Biochemist: The target is T cell receptor beta variable 30, from Polypteridae: MLLLLLCVWTVIRFSGSASPKIFQNPLFIAKFPGQPVELDCALDGTSNPNLYWYRQDASGMLELLLYSVVTGSVENNGYKNFTAERPEDLKFKLKIKSLLASHTAVYYCAWSKTQ

The starting design is a 94-residue minibinder: MSRFRRLSRRERRRKMRELLRRLRRGGSPEDLRDFLALNFIMAQDRPASPFRIPPDAEPDYFAPLVHPHPGGSERAARRALRRFLDRQARIVLA

In silico complex, binder last:
Amino acid sequence: MLLLLLCVWTVIRFSGSASPKIFQNPLFIAKFPGQPVELDCALDGTSNPNLYWYRQDASGMLELLLYSVVTGSVENNGYKNFTAERPEDLKFKLKIKSLLASHTAVYYCAWSKTQ
Amino acid sequence: MSRFRRLSRRERRRKMRELLRRLRRGGSPEDLRDFLALNFIMAQDRPASPFRIPPDAEPDYFAPLVHPHPGGSERAARRALRRFLDRQARIVLA
């Protein structure tokens, strides 16, 4: 598990495709069930965005998990095992309290302009 | 990311098929990132969620969260990711 995460992390970092708007780590996560997971999202090139965490499971359905319209504020769309933090205007952290097999999905950090 | 929003439906489908071919032959981390970004945008047009993605939402990065059994290996995680990508491509290209 640890070696798998390090390999994926190293490849992503050296591939160096730095989108100036969003930086998200890690690209792969494989953890034991029951463990907590944190996903970090950071942007540049904007200010005061709306920030979103989505997931997409094997069905292809996108689900909005949580969103934040302002620093320090997070709206949870009814997902008890998930929390999020917006400690800074351009950083948005997703937390999974206890990892379950049903949480297997791709997770997307997205942003939009406020208006 | 925004380059994919400017593509027509036909162009997005062609690009998705191209990215899938590259990923089946190994691909690069950039190819994976492009696939996931395009998949997000194409999924946006589907009437599946009570909350719609705002038209200008910009998803750049992704974390496939895969749950292999506790002794999971890199090979097993890569197979699980490949199966996920193949399934998503079939869904958006249907």

Where does it sit?

Structural biologist: Every structure and binding effect here is a computer prediction, not a measurement. Binder helix 2 lies against target Y54, Q56, L62 and Y108. A long binder loop passes target Y52, W111, I22 and Y107, and helix 3 meets target Q56 to A58. Each trial is compared with the best design so far, the parent sequence, and only improvements carry forward.

Biochemist: What does P59I+E74K do?

Structural biologist: It is computed to be unfavorable. Loop residue P59 grazes target C109 and A110, whereas isoleucine rests on target Y108. Position 74, in helix 3, has no stable contact either way. Elsewhere, packing on target Q24 and F32 disappears, which may outweigh the gain.

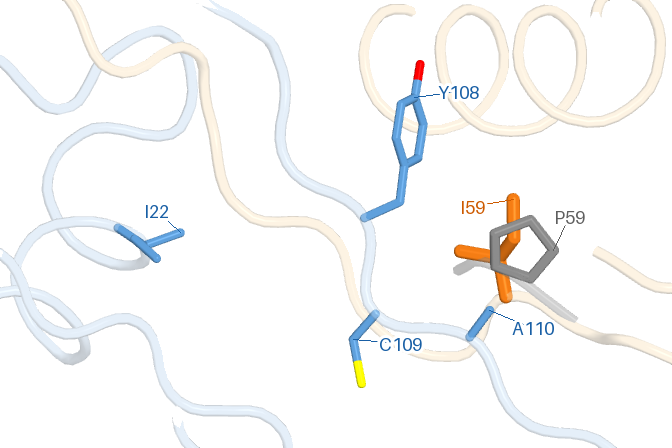
P59I near target Y108, C109 and A110, with the old side chain gray, the new one orange and target residues blue. Only one of the repeated predictions is pictured each time, with dashes for its possible hydrogen bonds; a bond that most other predictions lack is treated as absent in the text.

Biochemist: And F40L+H67D?

Structural biologist: The predicted effect is strongly negative, with no reliable placement of the binder. In the parent sequence, F40 nestles among target Y54, L62 and Y108, while H67, in strand 1, skims target K31, L99 and T104. Leucine may fill that aromatic patch poorly, but either edit could be responsible.

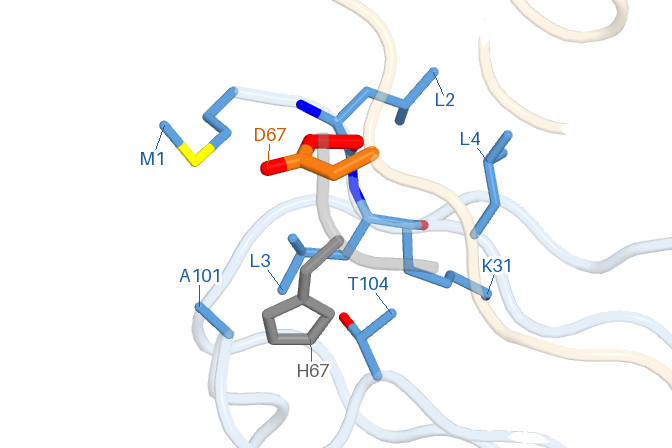
H67D with target K31, A101 and T104.

Biochemist: What about I53W+A77E?

Structural biologist: The predicted effect is neutral. The larger loop residue trades packing on target Y54 and L62 for Y52, L64 and Y67, and its backbone hydrogen-bonds to Y54. In helix 3, E77 reaches target F28, while binder Y61 leaves target Q24. These exchanges may cancel.

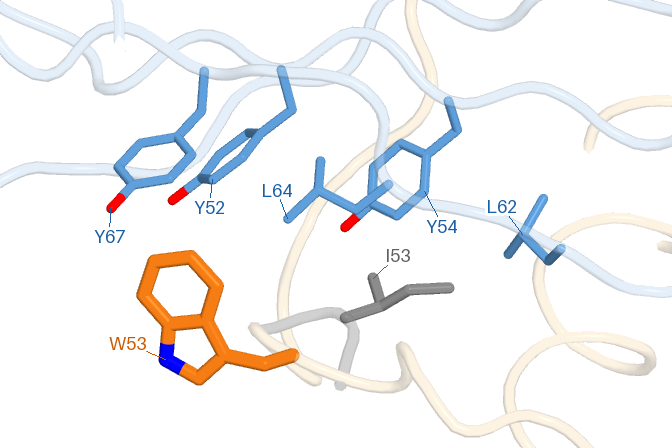
I53W among target Y52, Y54, L62, L64 and Y67.

Biochemist: How does D45E+V66A fare?

Structural biologist: It is computed to be unfavorable. Position 45, in helix 2, makes no lasting contact, and position 66 only brushes the target. Yet the binder shifts, losing packing on target L62 and L27 and a backbone hydrogen bond to target Y107. Valine's preference for strands may help keep this segment aligned.

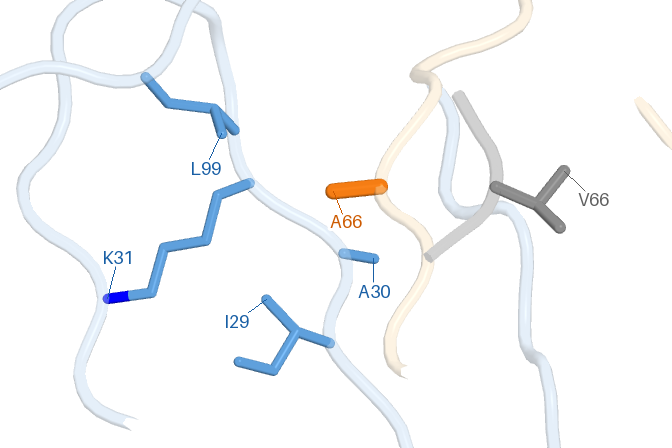
V66A near target I29, with the old binder laid onto the new pose.

Biochemist: And A77I+F84D, both in helix 3?

Structural biologist: The predicted effect is negative. I77 gains target F28, but aspartate gives up the ring's contacts with target Q56, D57 and V106, and binder R87 loses its hydrogen bond to target A58. A short, charged side chain probably covers this surface poorly.

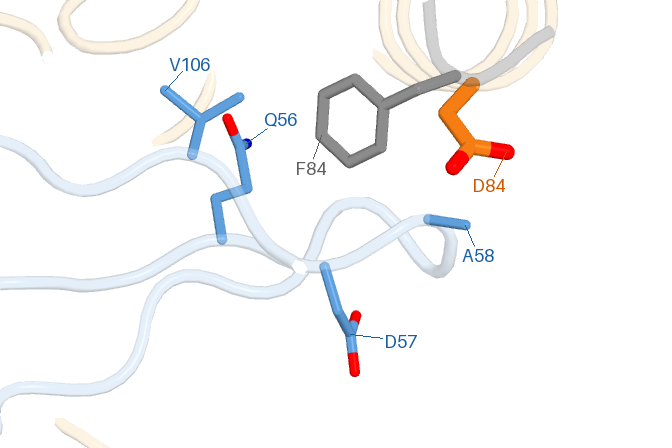
F84D beside target Q56, D57, A58 and V106.

Biochemist: What happens with L36A+P54L?

Structural biologist: That pair is computed to be highly unfavorable, and no dependable pose emerges. In the parent sequence, L36 in helix 2 lightly touches target V106 and Y108, and loop residue P54 rests on target Y52. Lost hydrophobic bulk or a looser loop could explain it.

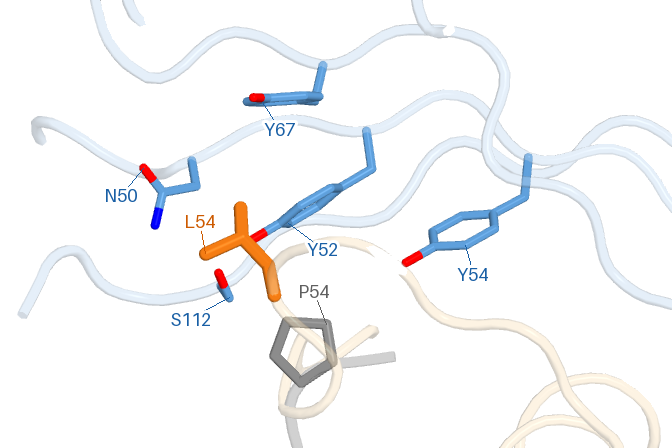
P54L near target Y52 and Y54, with the variant laid onto the earlier design's pose.

Biochemist: And D60G+F84W?

Structural biologist: The predicted effect is positive, so this becomes the parent sequence. Loop position 60 exchanges its contacts with target I22 for a backbone hydrogen bond with target C109, perhaps helped by glycine's flexibility. W84 keeps phenylalanine's packing, adds target A58 and hydrogen-bonds to the backbone of target Q56 and D57. Indole offers both a broad ring and a donor, though neither edit is tested alone.

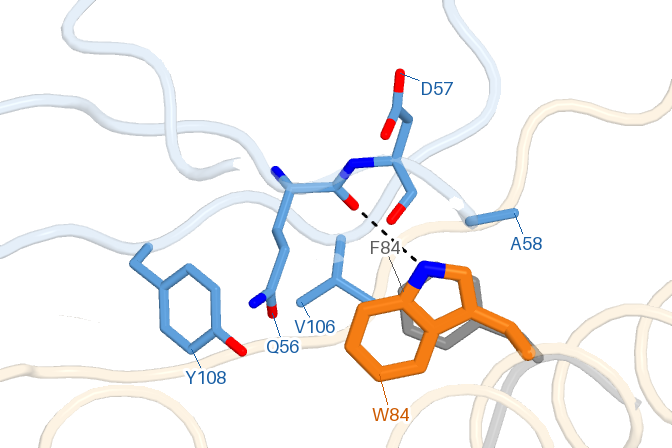
F84W with target Q56, D57, A58 and V106.

Biochemist: What does F40H+G60R do?

Structural biologist: It is computed to be very unfavorable, leaving the binder's position uncertain. Histidine brings polarity where F40 meets target Y54, L62 and Y108, and arginine adds bulk where G60 pairs with target C109. Either could disrupt the fit.

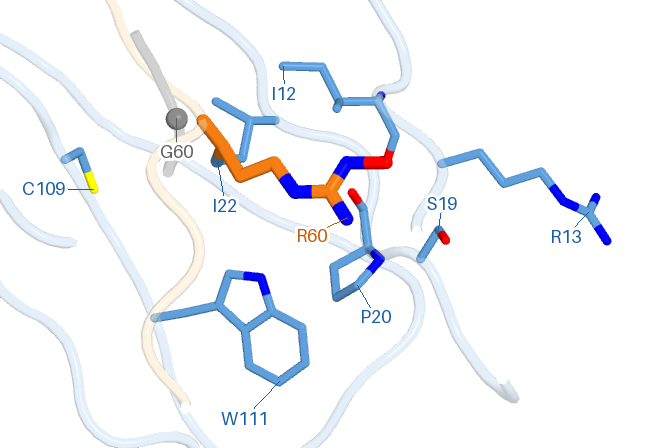
G60R with target I22, C109 and W111.

Biochemist: How about F62T+P68T?

Structural biologist: The prediction is essentially unchanged. Loop residue T62 retains a backbone hydrogen bond to target Q24 and adds contacts with target Y107 and Y108. Strand position 68 moves from grazing target P33 to lying against L99 and A101. Binder W84 loses packing on target D57, possibly offsetting this.

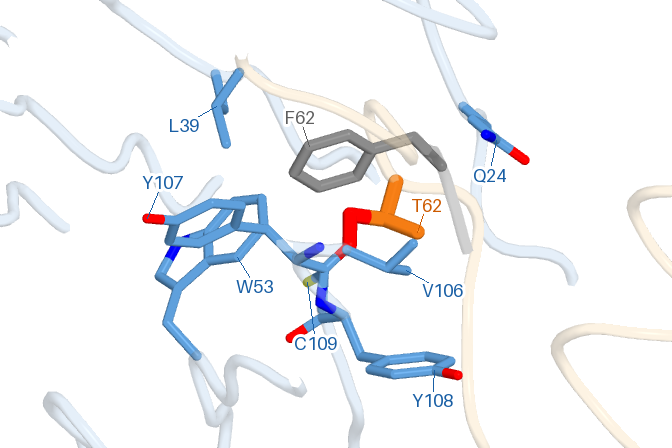
F62T near target Q24, Y107 and Y108.

Biochemist: And L36S+P50S?

Structural biologist: A large negative effect is predicted. S36 retains only a faint contact with target Y108, and loop position 50 leaves target M61, just brushing L62. Binder W84 also loses its hydrogen bonds to target Q56 and D57. Small polar residues may remove hydrophobic support that neighboring contacts need.

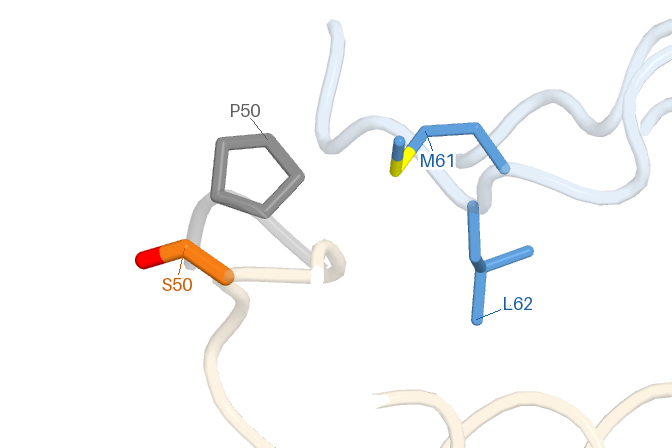
P50S beside target M61 and L62.

Biochemist: What about P54L+G71F?

Structural biologist: This trial is computed to be unfavorable. L54 gives up target Y52 and only skims Y54 and L62, while loop residue F71 hardly engages target L3 and F32. Contacts gained elsewhere, including binder A57 on target Y52, apparently fail to compensate.

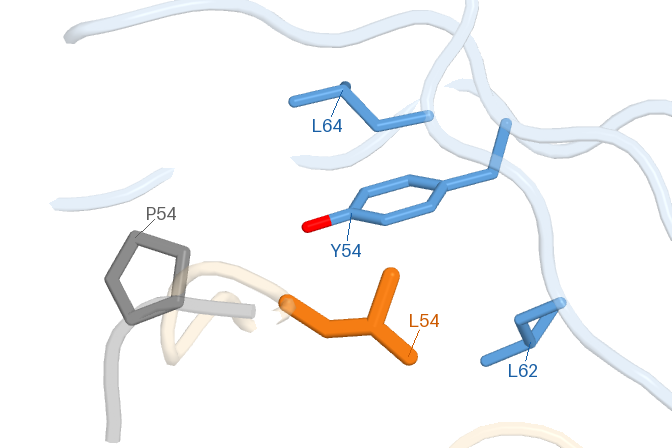
P54L near target Y54, L62 and L64, with the old binder laid onto the new pose.

Biochemist: And P54E+W84Q?

Structural biologist: Its predicted effect is negative. E54 keeps target Y52 and adds a hydrogen bond to target Y54. Q84 still bonds to the backbone of target Q56, but packs only against A58. Glutamine seems to replace tryptophan's donor without its surface, although losing proline may also matter.

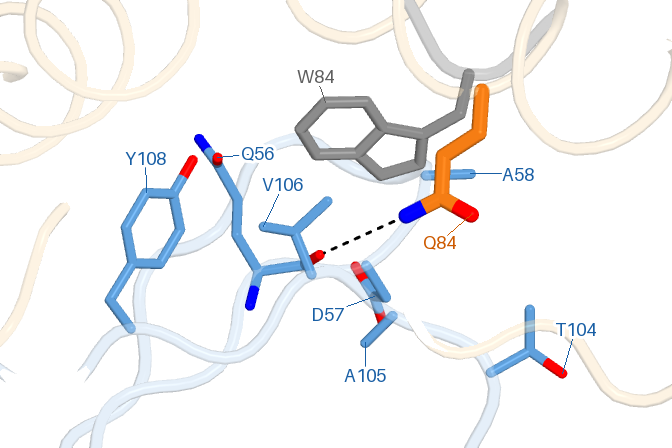
W84Q with target Q56, D57, A58 and V106.

Biochemist: What comes of S2G+Q88N?

Structural biologist: It is computed to be unfavorable. Position 2, near the binder's N terminus, grazes target S19 either way. In helix 3, Q88 hydrogen-bonds to the backbone of target D57 and A58, whereas asparagine reaches only D57, plausibly because it is shorter.

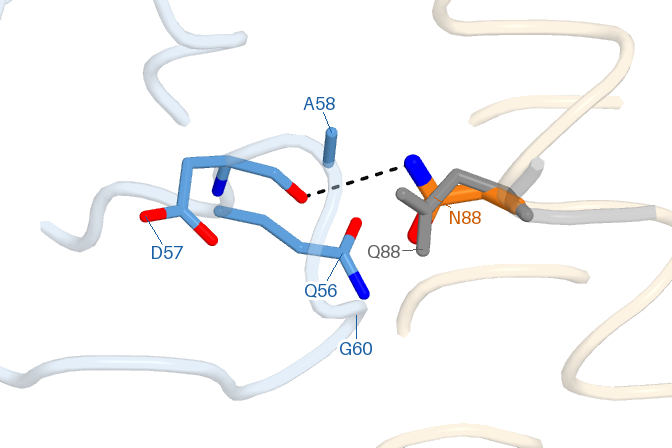
Q88N beside target D57 and A58.

Biochemist: And F62I+A77Q?

Structural biologist: No clear change is predicted. I62 adds packing on target I22, Q24 and Y108, and position 77 touches target F28 before and after. Strand 1 gains backbone bonds to target A105 and I29, but binder W84 loses its bond to target Q56, perhaps balancing them.

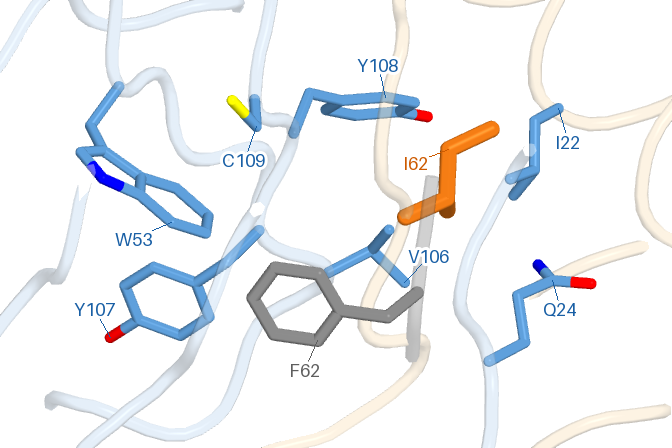
F62I among target I22, Q24 and Y108.

Biochemist: How does L65F+L81F fare?

Structural biologist: It is computed to be favorable, and both edits join the parent sequence. In strand 1, L65 merely brushes the target, whereas F65 lies against target F28, T104, A105 and V106 and pairs its backbone with target L27 and I29. In helix 3, F81 keeps target F28 and adds V106. Together, the rings may fill this hydrophobic patch and steady the strand pairing.

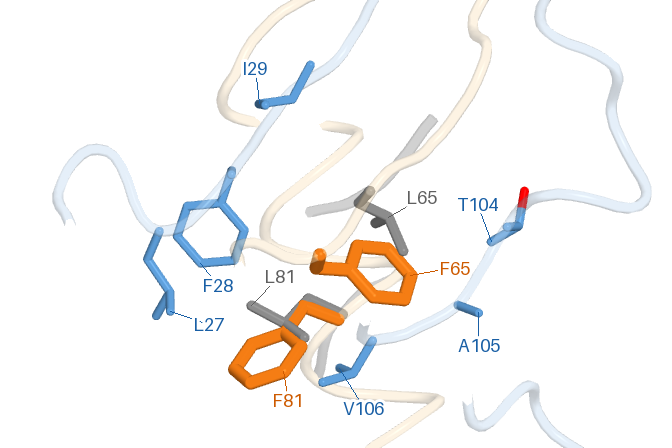
L65F+L81F around target F28, I29 and V106.

Biochemist: What about N39S+D56L?

Structural biologist: The predicted effect is negative. N39, in helix 2, hydrogen-bonds to target Q56 and Y108, but the shorter serine reaches only Q56. Loop position 56 remains marginal, near target S112, so the broken bridge is the likelier cause.

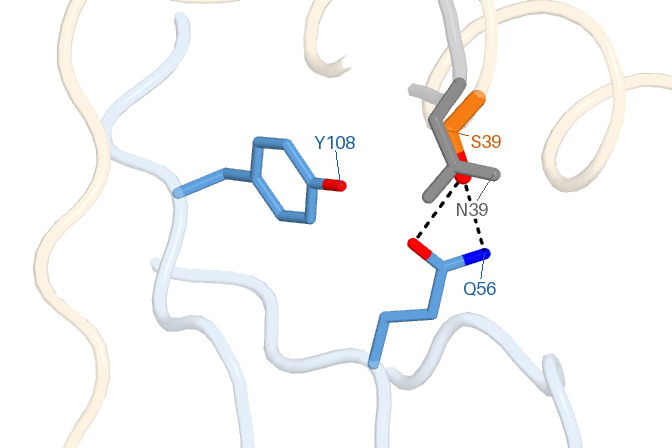
N39S with target Q56 and Y108.

Biochemist: And R33L+Y61S?

Structural biologist: A positive effect is predicted, making this the parent sequence. Position 33, in helix 2, has no persistent contact either way. Loop residue Y61 sits against target F23, D40, C41, W53 and C109, and serine keeps none of that, while binder A57 gains target Y54. These changes do not readily explain the outcome, though binder F62 occupies much of the tyrosine's site in this design.

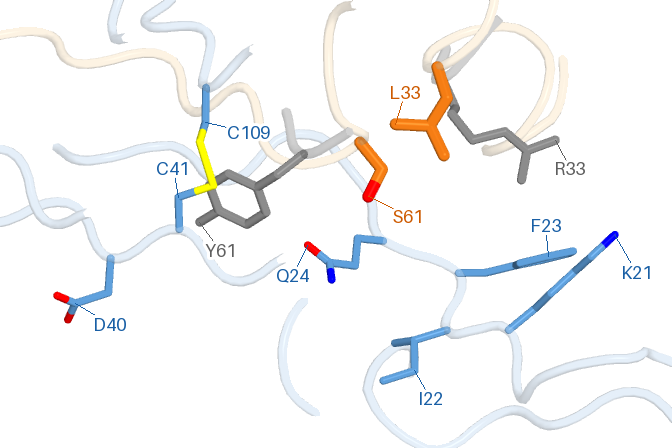
R33L+Y61S with target F23, D40, C41 and C109.

Biochemist: What does P29Q+P59M do?

Structural biologist: It is computed to be unfavorable. In helix 2, P29 rests on target W9, whereas glutamine only grazes target N25. M59 reaches target Y108, but binder A57 loses target Y52 and Y54, and binder F62 loses target L39. As with P59I, replacing proline may unsettle the loop.

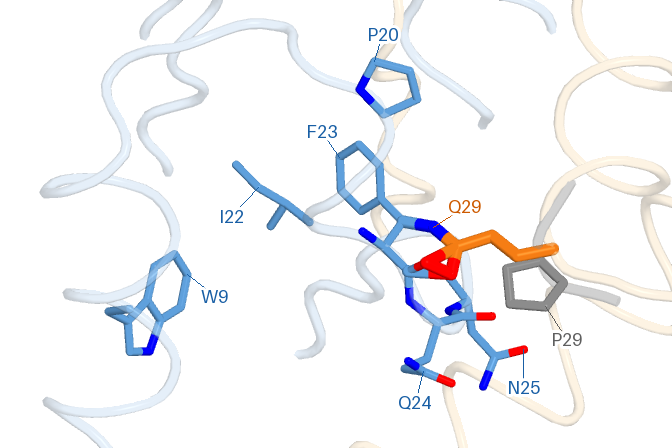
P29Q near target W9 and N25.

Biochemist: Which design is best overall?

Structural biologist: The one carrying R33L+D60G+Y61S+L65F+L81F+F84W: MSRFRRLSRRERRRKMRELLRRLRRGGSPEDLLDFLALNFIMAQDRPASPFRIPPDAEPGSFAPFVHPHPGGSERAARRAFRRWLDRQARIVLA

It is computed to be far more favorable than the start, with a confidently modelled interface.

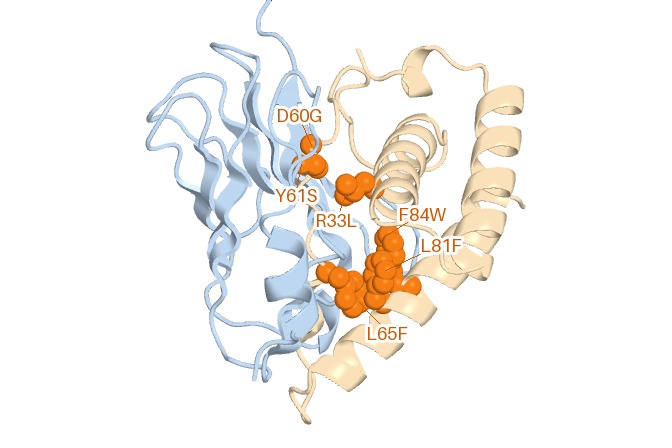
The final complex, with the target pale blue, the binder pale orange and side chains that differ from the start as orange spheres.

Biochemist: So what does this target want from a binder?

Structural biologist: The predictions favor backbone pairing flanked by aromatic packing. Binder E58, G60, F62 and P64 pair with target W111, C109 and Y107, and strand 1 pairs with target L27, I29, K31 and A105. Phenylalanines at binder positions 65 and 81 cover target F28, while binder F40 covers target Y54, L62 and Y108. Around target Q56 to A58, the preference is for a large ring with a donor at binder position 84, and amides with sufficient reach at 39 and 88.

Because edits come in pairs, individual preferences remain inferences. Still, the predictions argue against replacing binder F40 or the prolines at 29, 50, 54 and 59, shrinking L36 or V66, or putting a smaller polar side chain at 84.